What Makes a Binder Suit D-Alanyl-D-Alanine Dipeptidase

The surface covered by this binder is mixed. Several arginines give it strong positive charge, tyrosine and tryptophan add aromatic faces, and a stretch near the start of the target chain offers small greasy residues, mostly alanine and leucine. The target is D-alanyl-D-alanine dipeptidase, a bacterial enzyme that cleaves the dipeptide it is named for. The binder is a 91-residue miniprotein with two helices and a small sheet.

All structures and outcomes here are computed by a prediction model; no assay has measured them.

Target sequence: MHAVWAAALLATAAARTYGPEKLPEVADAADPLVDALSVVPKLIVDLRYATSNNFAGRPLYPKDTDCLLRRSVAERLARAARTLAKEHLRLVAWDCLRSPEAQLALWKAHPQPGAVAEPGRGSLHERGVAVDVGLADEKGEPVELPTPFDTFGAAAAADAPLPEGPAKRHRDLLVAAMRSAGFRPNPKEWWHYSRLYGWRWPVATSQTPRASSATK
Starting design: MKRYEELDEDELDEFLDLIFDFLFKQGVEYEEANKQLFKILNSPDAVVRKEGDVTVIPFQYENKSYLAVREDGKMRIYRSNGNDEYVEVEV

This is the structural model for those sequences.
């Protein structure tokens, strides 16, 4: 018998049920921001917006900005890291938490419409539930990837057709490890991953990236 | 009855992925799809139902009724055509 009949019967019964309780939003204290390195010690942190190596050509963050993520998100990133370690690969974090100020700066600097989410809506990066990642080998040396970070266009798609070779293998391994850990890629950006349903988390207000008092 | 408390994290992630792919196929942009997932799953209609190896989450989108279905590890979406008939939606 086709599953559609069973599904239709279940849906009909469910449609008559009194409405369920809402899924609660996650309070900041229930899932605090953490330094991703404290959870994923072999993560390579190379925040591209803390350097001039980004599409704006200048630092948009303080140079000592930490990679902050919601604790539950950092724990899932650790799952992906363990999977990739079996392939002798390490995660490189290119971006993590964004402050609203940094989001505005990125939006003003973006090279084309749609490259950066509009400020004031509370992007997934501002909620601490998105991360931009690449890969390195076990020694922390670069590996072949489909495009440089923040390369816009069809070649950046998470499922872009690629010739057989190291770049395709590395992209496919990264996507598979991140999906298995409960992340989903932005379909247009092979490096960008978030927790789906990320609007459940509020915009982070207490641990935004900024200049460190430890500047020496 | 509480939504999603009857799903483990992996099963919840499978349904989130299914509905996200549906929204993306409808032309919904990535950031907006994550926002609409929140709205869809918090609607009164999104009640998890389980019978045997079948799990169903009914949902509404743009005034149409859908079923997100997990059976034997396979994920499908059906749309109501009225008259208690459902048609599988490509995702």
């Amino acid at each position: 018998m086709h599953a559609v009949w069973a599904a239709a019967l279940l849906a009909t019964a469910a449609a008559r049920t009194y409405g369920p309780e809402k899924l609660p939003e996650v309070a900041d204290a229930a899932d605090p921001l953490v330094d991703a390195l404290s959870v994923v010690p072999k993560l390579i942190v190379d925040l591209r917006y803390a350097t001039s190596n980004n599409f704006a050509g200048r630092p948009l963050y303080p140079k000592d900005t930490d990679c902050l993520l919601r604790r539950s998100v950092a724990e899932r990133l650790a799952r992906a890291a363990r999977t990739l370690a079996k392939e002798h690969l390490r995660l490189v974090a290119w971006d993590c938490l964004r402050s609203p100020e940094a989001q505005l700066a990125l939006w003003k600097a973006h090279p084309q419409p749609g490259a950066v989410a509009e400020p004031g809506r509370g992007s997934l990066h501002e909620r601490g539930v998105a991360v931009d990642v690449g890969l390195a080998d076990e020694k922390g040396e670069p590996v072949e990837l489909p495009t440089p970070f923040d390369t816009f266009g069809a070649a950046a798609a998470a499922d872009a057709p690629l010739p057989e070779g190291p770049a395709k293998r590395h992209r496919d391994l990264l996507v598979a490890a991140m999906r298995s850990a409960g992340f989903r890629p932005n379909p247009k950006e092979w490096w960008h991953y978030s927790r789906l349903y990320g609007w459940r988390w509020p915009v982070a207000t207490s641990q935004t990236p900024r200049a460190s008092s430890a500047t020496k | 009855m509480k939504r999603y408390e009857e799903l483990d994290e992996d099963e919840l992630d499978e349904f989130l992925d299914l509905i996200f792919d549906f929204l993306f196929k409808q032309g919904v942009e990535y950031e907006e799809a994550n926002k609409q997932l929140f709205k869809i799953l918090n609607s009164p209609d999104a009640v998890v139902r389980k019978e045997g190896d079948v799990t169903v989450i009914p949902f509404q989108y743009e005034n149409k009724s859908y079923l997100a279905v997990r059976e034997d590890g396979k994920m499908r979406i059906y749309r109501s055509n009225g008259n208690d008939e459902y048609v599988e939606v490509e995702v």

In the starting design, helix 1 points acids at target arginines, helix 2 lies along Leu124, Tyr197 and Trp199 of the target, and the strands meet the target's first residues. Every swap below is in the binder, and each is made on the working design of that moment.

1. Q: Two swaps come together, Leu16 to Phe on helix 1 and Asn34 to Ser on helix 2. Leu16 rests against target Leu196 and Tyr197. Asn34 touches Leu124 and Leu196, and its side chain hydrogen-bonds to the backbone of Tyr197. Does the pair help?

A: Predicted affinity falls, and the working design stays as it was. The model no longer places the complex reliably, so no new contacts can be read. Phenylalanine may be too bulky or serine too short, but the two cannot be separated here.

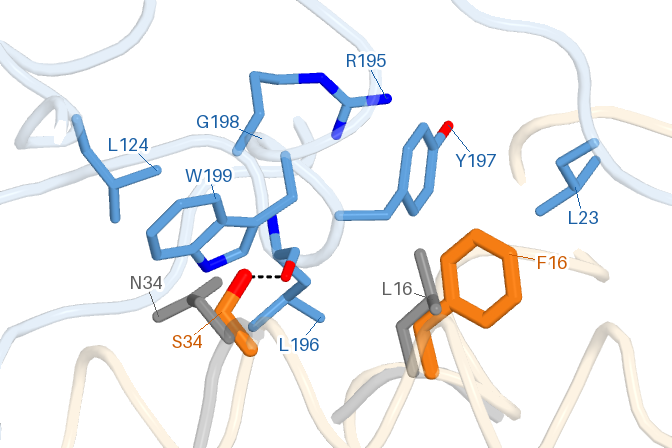
Leu16 to Phe and Asn34 to Ser, with old side chains gray, new ones orange, and target residues including Leu124, Leu196 and Tyr197 blue. These views use one predicted model apiece and draw its polar contacts as dashes; the text goes by what most predictions agree on, which may be fewer bonds.

2. Q: Arg49, on strand 1, lies along target Leu10. What follows from Arg49 to Asp?

A: This swap is expected to hurt badly, so arginine stays. The predicted placement becomes too uncertain to list contacts. A likely reason is that aspartate, short and charged, offers little to a greasy leucine, whereas arginine has a long carbon chain.

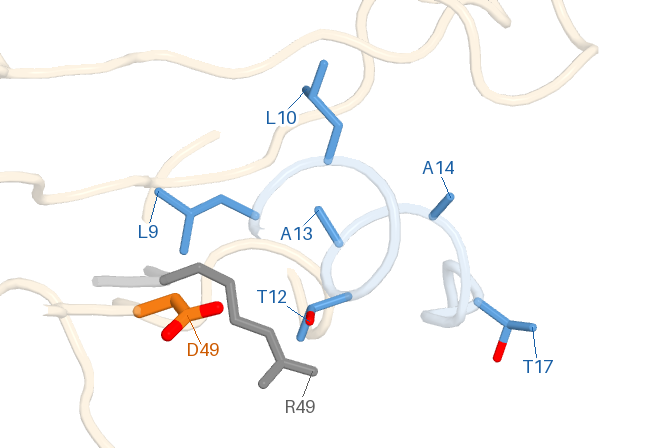
Arg49 to Asp, near target residues Leu9, Leu10 and Thr17.

3. Q: Lys35, on helix 2, sits against target Trp199 with its positive charge close to that of Arg121. What does Lys35 to Glu do?

A: Predicted affinity hardly moves, and the swap is not carried forward. Glu35 forms a salt bridge with Arg121 and keeps its contact with Trp199. Opposite charges suit each other better, but contacts lost elsewhere, such as Phe20 with Pro187, may offset the gain.

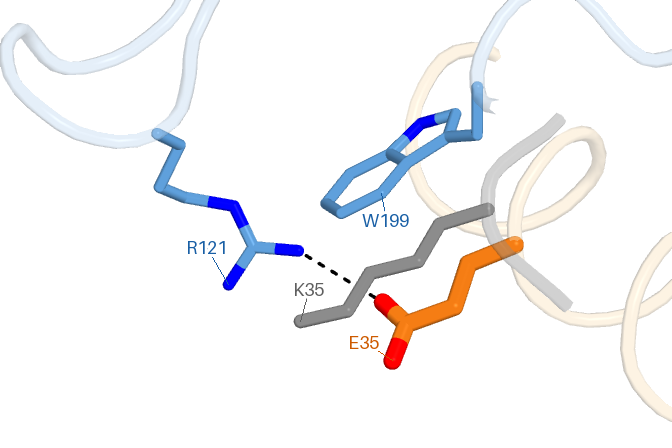
Lys35 to Glu, beside target Arg121 and Trp199.

4. Q: Asn42, near the end of helix 2, hydrogen-bonds to Tyr197 and to the backbone of Leu23 on the target. Asp84, in a loop, has no lasting target contact. What if Asn42 to Gln and Asp84 to Gly are made together?

A: The design comes out level with the working design, which is kept. Gln42 only grazes Lys22 and Tyr197, and Gly84 still touches nothing steadily. The longer amide perhaps fails to recover the old hydrogen bonds, though the model sees no net cost for the pair.

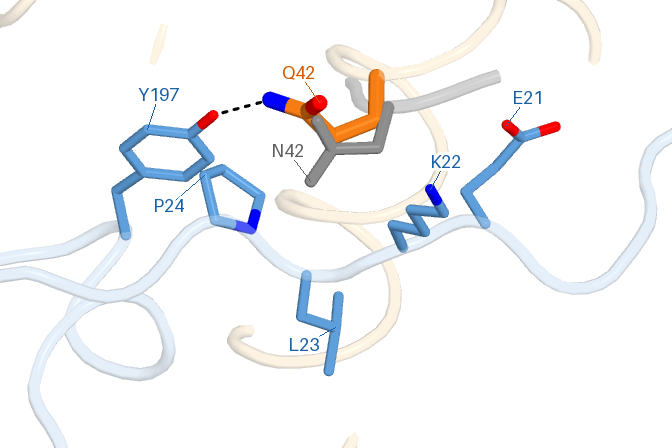
Asn42 to Gln, near target residues Leu23 and Tyr197.

5. Q: Lys2 lies in the loop before helix 1 and makes no steady contact with the target. Is Lys2 to Val harmless?

A: Far from it: predicted affinity drops sharply, and lysine stays. The complex can no longer be placed with any certainty. As Lys2 had no steady partner to lose, the contacts do not explain the fall.

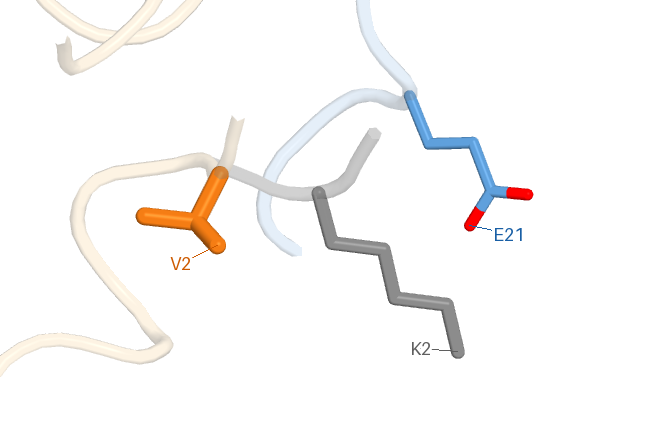
Lys2 to Val, with the variant laid onto the earlier design's pose and target Glu21 shown.

6. Q: Glu31, on helix 2, touches target Ala117 and Leu124, and its side chain hydrogen-bonds to the backbone of Leu124. Glu31 to Gln keeps nearly the same size but removes the charge. Does that matter?

A: The model expects it to hurt a great deal, and glutamate is retained. No dependable arrangement of the complex emerges. Charge is the main thing removed, yet Glu31 has no salt bridge to the target, so the contacts leave the size of the loss unexplained.

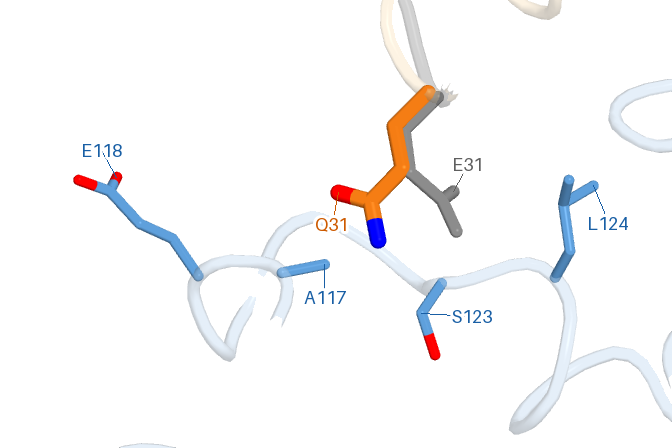
Glu31 to Gln, with the variant laid onto the earlier design's pose, near target residues Ala117 and Leu124.

7. Q: Leu67, on strand 3, meets target Ala7. Can Leu67 to Trp gain from a larger greasy surface?

A: Predicted affinity stays about where it was, and leucine remains. Trp67 reaches Leu10 instead of Ala7, while Arg49 gives up its own contact with Leu10. One greasy contact seems to have been traded for another.

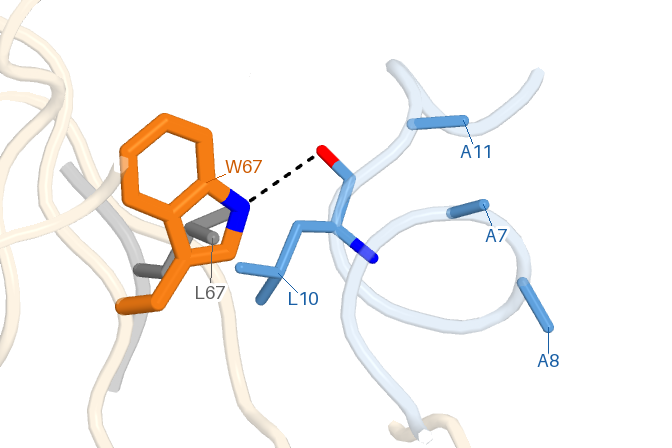
Leu67 to Trp, near target residues Ala7 and Leu10.

8. Q: Pro44 sits in the loop after helix 2, without a steady target contact. What becomes of the design with Pro44 to Ile?

A: Predicted affinity falls steeply, so the swap is dropped. The model cannot settle on a placement. Target contacts offer no explanation; proline stiffens a loop, so the binder's own shape may be what suffers.

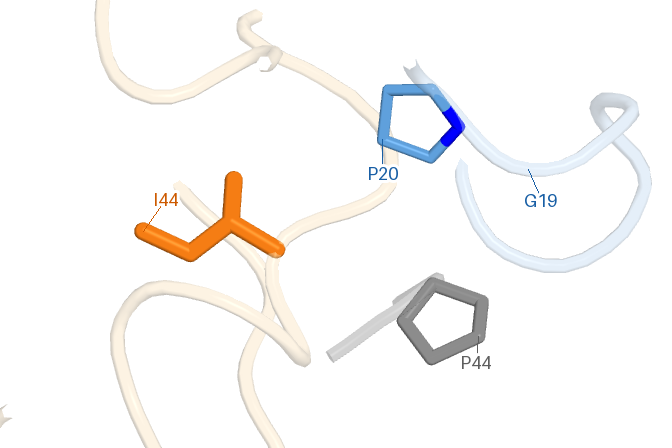
Pro44 to Ile, with the variant laid onto the earlier design's pose, near target Gly19 and Pro20.

9. Q: Asp17, on helix 1, makes salt bridges with target Arg179 and Arg184 and also lies against Arg184. Can the neutral, longer side chain of Asp17 to Gln stand in?

A: It is expected to hurt, and aspartate stays. The new pose is too doubtful to show what Gln17 touches. Losing a negative charge between two arginines may contribute, but this swap also changes length, so the cause stays open.

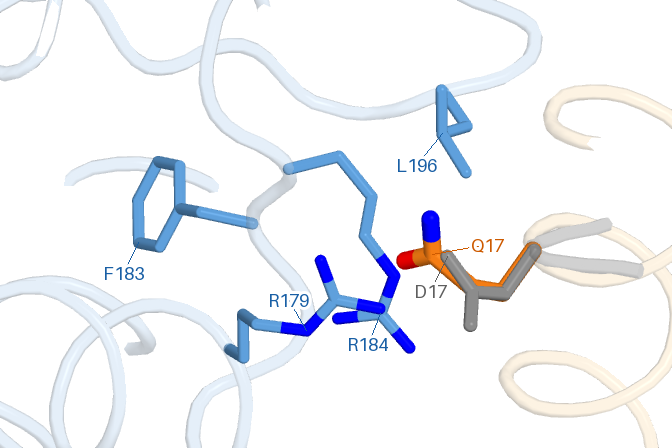
Asp17 to Gln, with the variant laid onto the earlier design's pose, near target Arg179 and Arg184.

10. Q: The same Asp17, with the same two arginine partners, now becomes very small: Asp17 to Ala. What does the model predict?

A: No real change, and the working design keeps its aspartate. Ala17 has only slight contact with Arg184 and Leu196. Elsewhere, binder Glu9 pairs with target Arg200, and binder Asp10 with target Arg76 and Arg179's neighbourhood is left without its old partner. New salt bridges may make up for the lost ones.

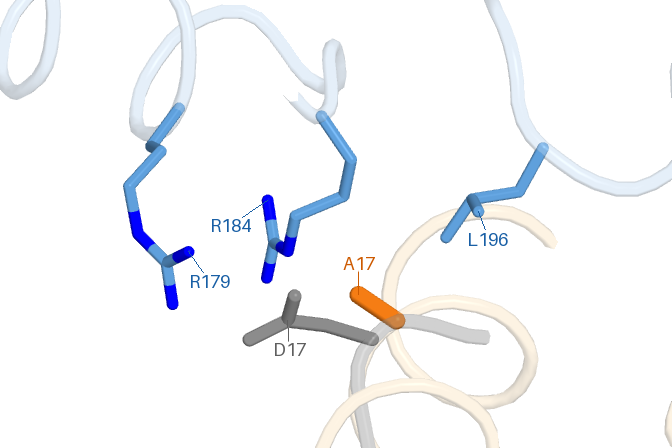
Asp17 to Ala, near target residues Arg179, Arg184 and Leu196.

11. Q: Phe38, on helix 2, nestles among target Tyr197, Trp199 and Arg200. Is Phe38 to Ile, greasy but not aromatic, good enough?

A: Predicted affinity falls, so phenylalanine stays. The modelled complex is too uncertain to give contacts. Isoleucine lacks the flat ring that can stack with aromatic neighbours, which is a plausible reason.

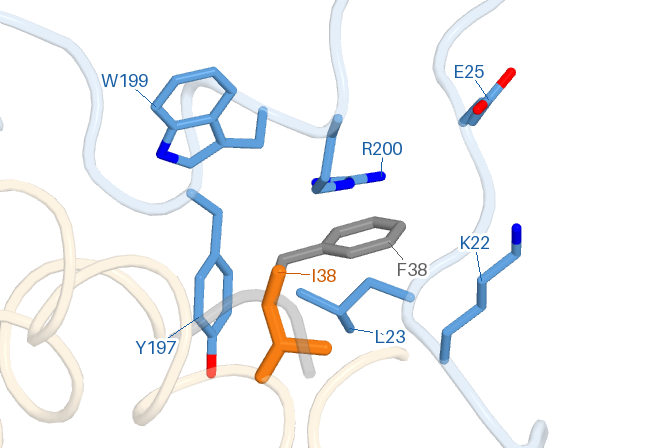
Phe38 to Ile, near target residues Tyr197, Trp199 and Arg200.

12. Q: Leu37, also on helix 2, touches target Leu196. Does Leu37 to Trp add useful surface?

A: On the contrary, it is expected to hurt severely, and leucine is kept. No trustworthy placement results. Tryptophan is much larger and may simply not fit where leucine did.

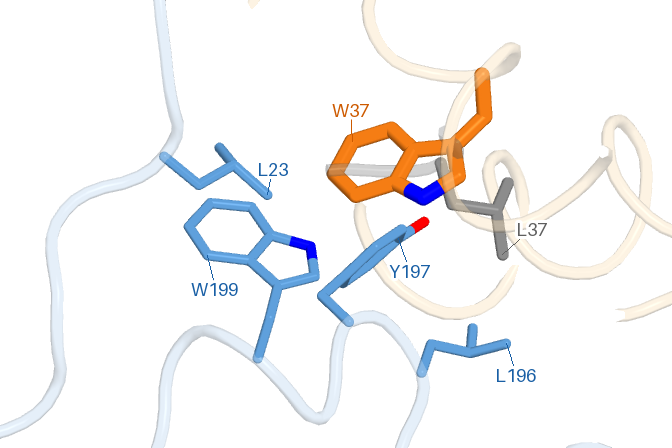
Leu37 to Trp, near target residues Leu196 and Tyr197.

13. Q: Lys35 to Glu returns, now joined by Asn42 to Gln. Lys35 still has its like charge near target Arg121 and its contact with Trp199; Asn42 still hydrogen-bonds to Tyr197 and the Leu23 backbone. How do they fare together?

A: Predicted affinity rises, and both swaps enter the working design. Glu35 forms a salt bridge with Arg121 and stays against Trp199. Gln42 lies against Glu21 and hydrogen-bonds to Glu25 and Tyr197. The binder also shifts on the target, so better charge matching and a longer amide are likely but shared reasons.

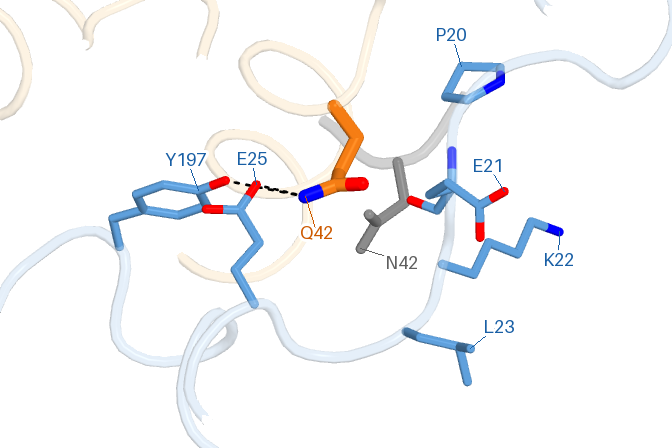
Asn42 to Gln, near target residues Glu21, Glu25 and Tyr197.

14. Q: With Glu35 and Gln42 in place, Asp17 still bridges to target Arg179 and Arg184. Can Asp17 to Thr, small and polar but neutral, replace it?

A: Predicted affinity falls, and aspartate stays. Thr17 makes only faint contact with Arg184 and Leu196. The lost charge pairing is a likely reason, with no new contacts seen to compensate.

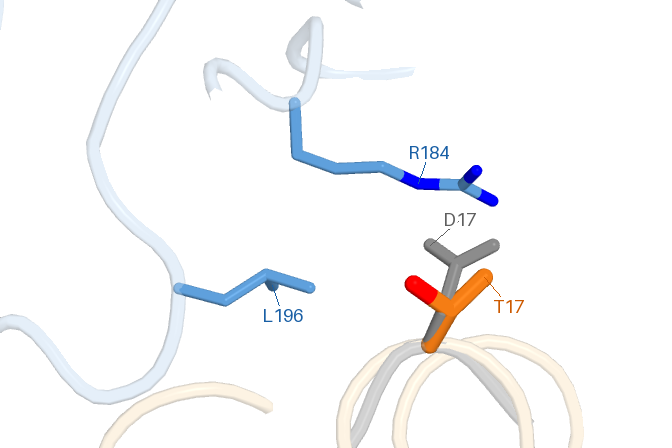
Asp17 to Thr, with the old binder laid onto the new pose, near target Arg184 and Leu196.

15. Q: What if the same position, with its two salt bridges, takes a large aromatic instead, Asp17 to Phe?

A: This too is expected to hurt, so the working design is unchanged. Phe17 touches Gly182, Phe183, Arg184 and Leu196, and the binder shifts. More greasy contact apparently does not repay the lost charge pairing.

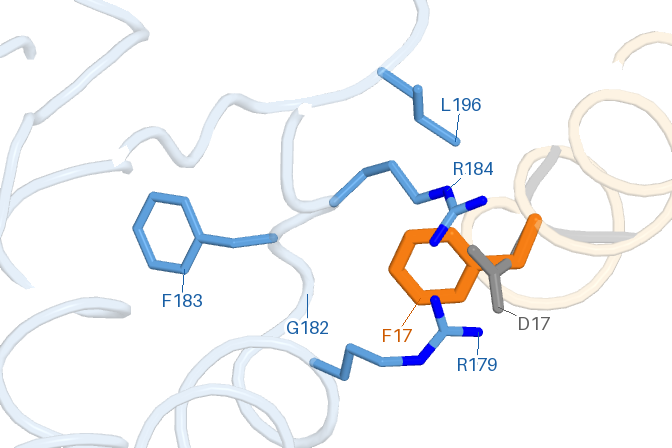
Asp17 to Phe, with the old binder laid onto the new pose, near target residues Phe183, Arg184 and Leu196.

16. Q: Leu16, on helix 1, rests against target Leu196 and Tyr197. Leu16 to Ala trims it. Does the loss of greasy surface cost anything?

A: Predicted affinity rises instead, and Ala16 joins the working design. Ala16 still touches Tyr197, though no longer Leu196. The binder shifts, bringing Tyr4 against Pro24 and Glu6 to Tyr18 with a hydrogen bond. A smaller side chain may let the binder settle differently.

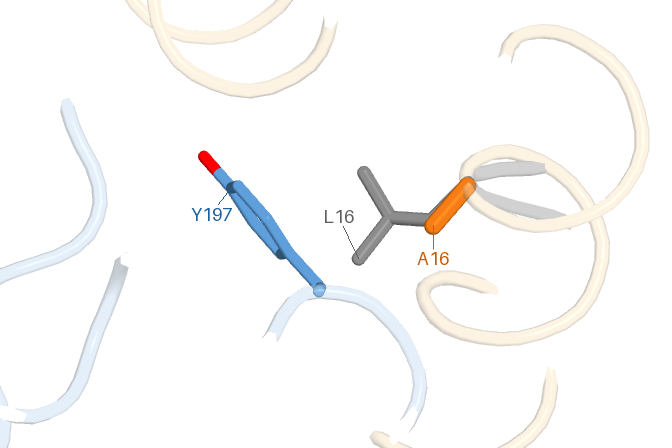
Leu16 to Ala, with the old binder laid onto the new pose, beside target Tyr197.

17. Q: Lys2 to Val comes back, this time on a working design that carries Glu35, Gln42 and Ala16. Lys2 still has no steady target contact. Is the result the same as before?

A: No, predicted affinity now rises, and Val2 is carried forward. Val2 itself touches nothing steadily. Nearby, Met1 gains a contact with Pro20, while Glu6 loses its hydrogen bond to Tyr18. These contacts do not clearly explain the gain; the swap's effect seems to depend on the rest of the design.

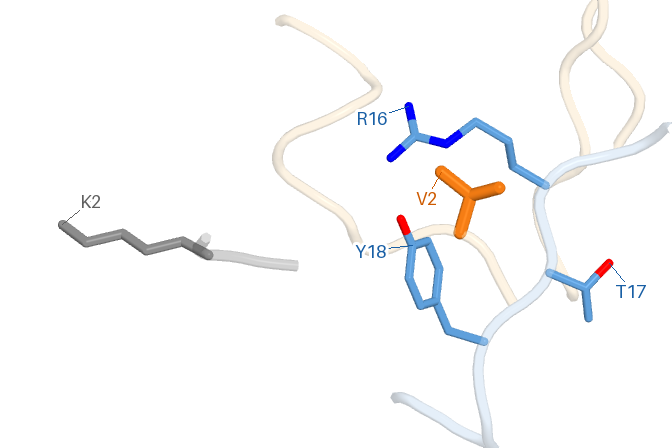
Lys2 to Val, with the old binder laid onto the new pose, near target residues Arg16, Thr17 and Tyr18.

18. Q: Glu32, on helix 2, only brushes target Arg121. The binder's own Arg76, on strand 4, has no steady target contact. What do Glu32 to Asp and Arg76 to Lys do together?

A: The outcome is level, and neither is kept. Asp32 gains a salt bridge with Arg121, and Lys76 still touches nothing steadily. Arg121 already has Glu35 as a partner, so another acid may add little; Met1 also loses Pro20.

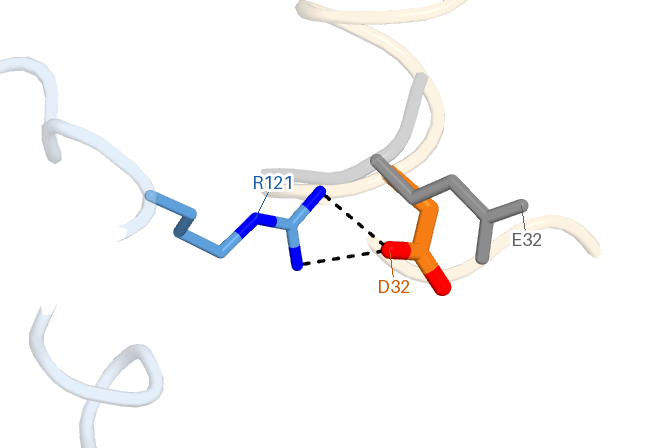
Glu32 to Asp, beside target Arg121.

The best design overall is therefore the working design with Lys2 to Val, Leu16 to Ala, Lys35 to Glu and Asn42 to Gln. It is predicted to bind far better than the starting design, and the model places it with confidence.

Final design: MVRYEELDEDELDEFADLIFDFLFKQGVEYEEANEQLFKILQSPDAVVRKEGDVTVIPFQYENKSYLAVREDGKMRIYRSNGNDEYVEVEV

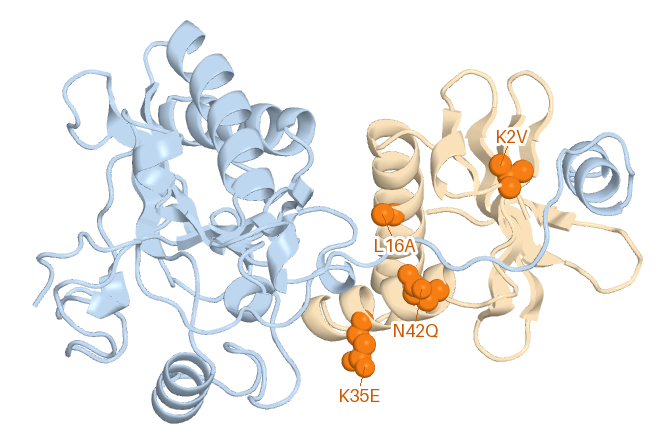
The whole final complex, with the target pale blue, the binder pale orange, and the side chains that differ from the start as orange spheres.

What does this target want from a binder? On helix 1, the predictions favor acids facing the arginines. Glu9, Asp13 and Asp17 all form salt bridges in the final model. At 17, glutamine, threonine and phenylalanine are all expected to hurt, while alanine comes out level in the starting design, so aspartate is the safer choice rather than the only one. Position 16 favors a small alanine beside target Tyr197.

On helix 2, an aromatic at 38 suits Tyr197 and Trp199, leucine at 37 is better than tryptophan, and glutamate at 31 should stay, though its contacts do not say why. Glutamate at 35 suits Arg121, and glutamine at 42 suits Tyr197, but their gain is predicted only for the two together. Tyr30 holds many contacts, including hydrogen bonds to His192 and Ser194, but is never tested.

On the strands, position 49 favors a long arginine over aspartate near Leu10, and 67 accepts leucine or tryptophan. In the loops, Pro44 is best left alone, and valine at 2 is favored only alongside the other kept swaps. The predictions advise against oversized side chains on the packed helix faces, against removing acids near arginines without replacement, and against assuming that a residue without target contacts is free to change.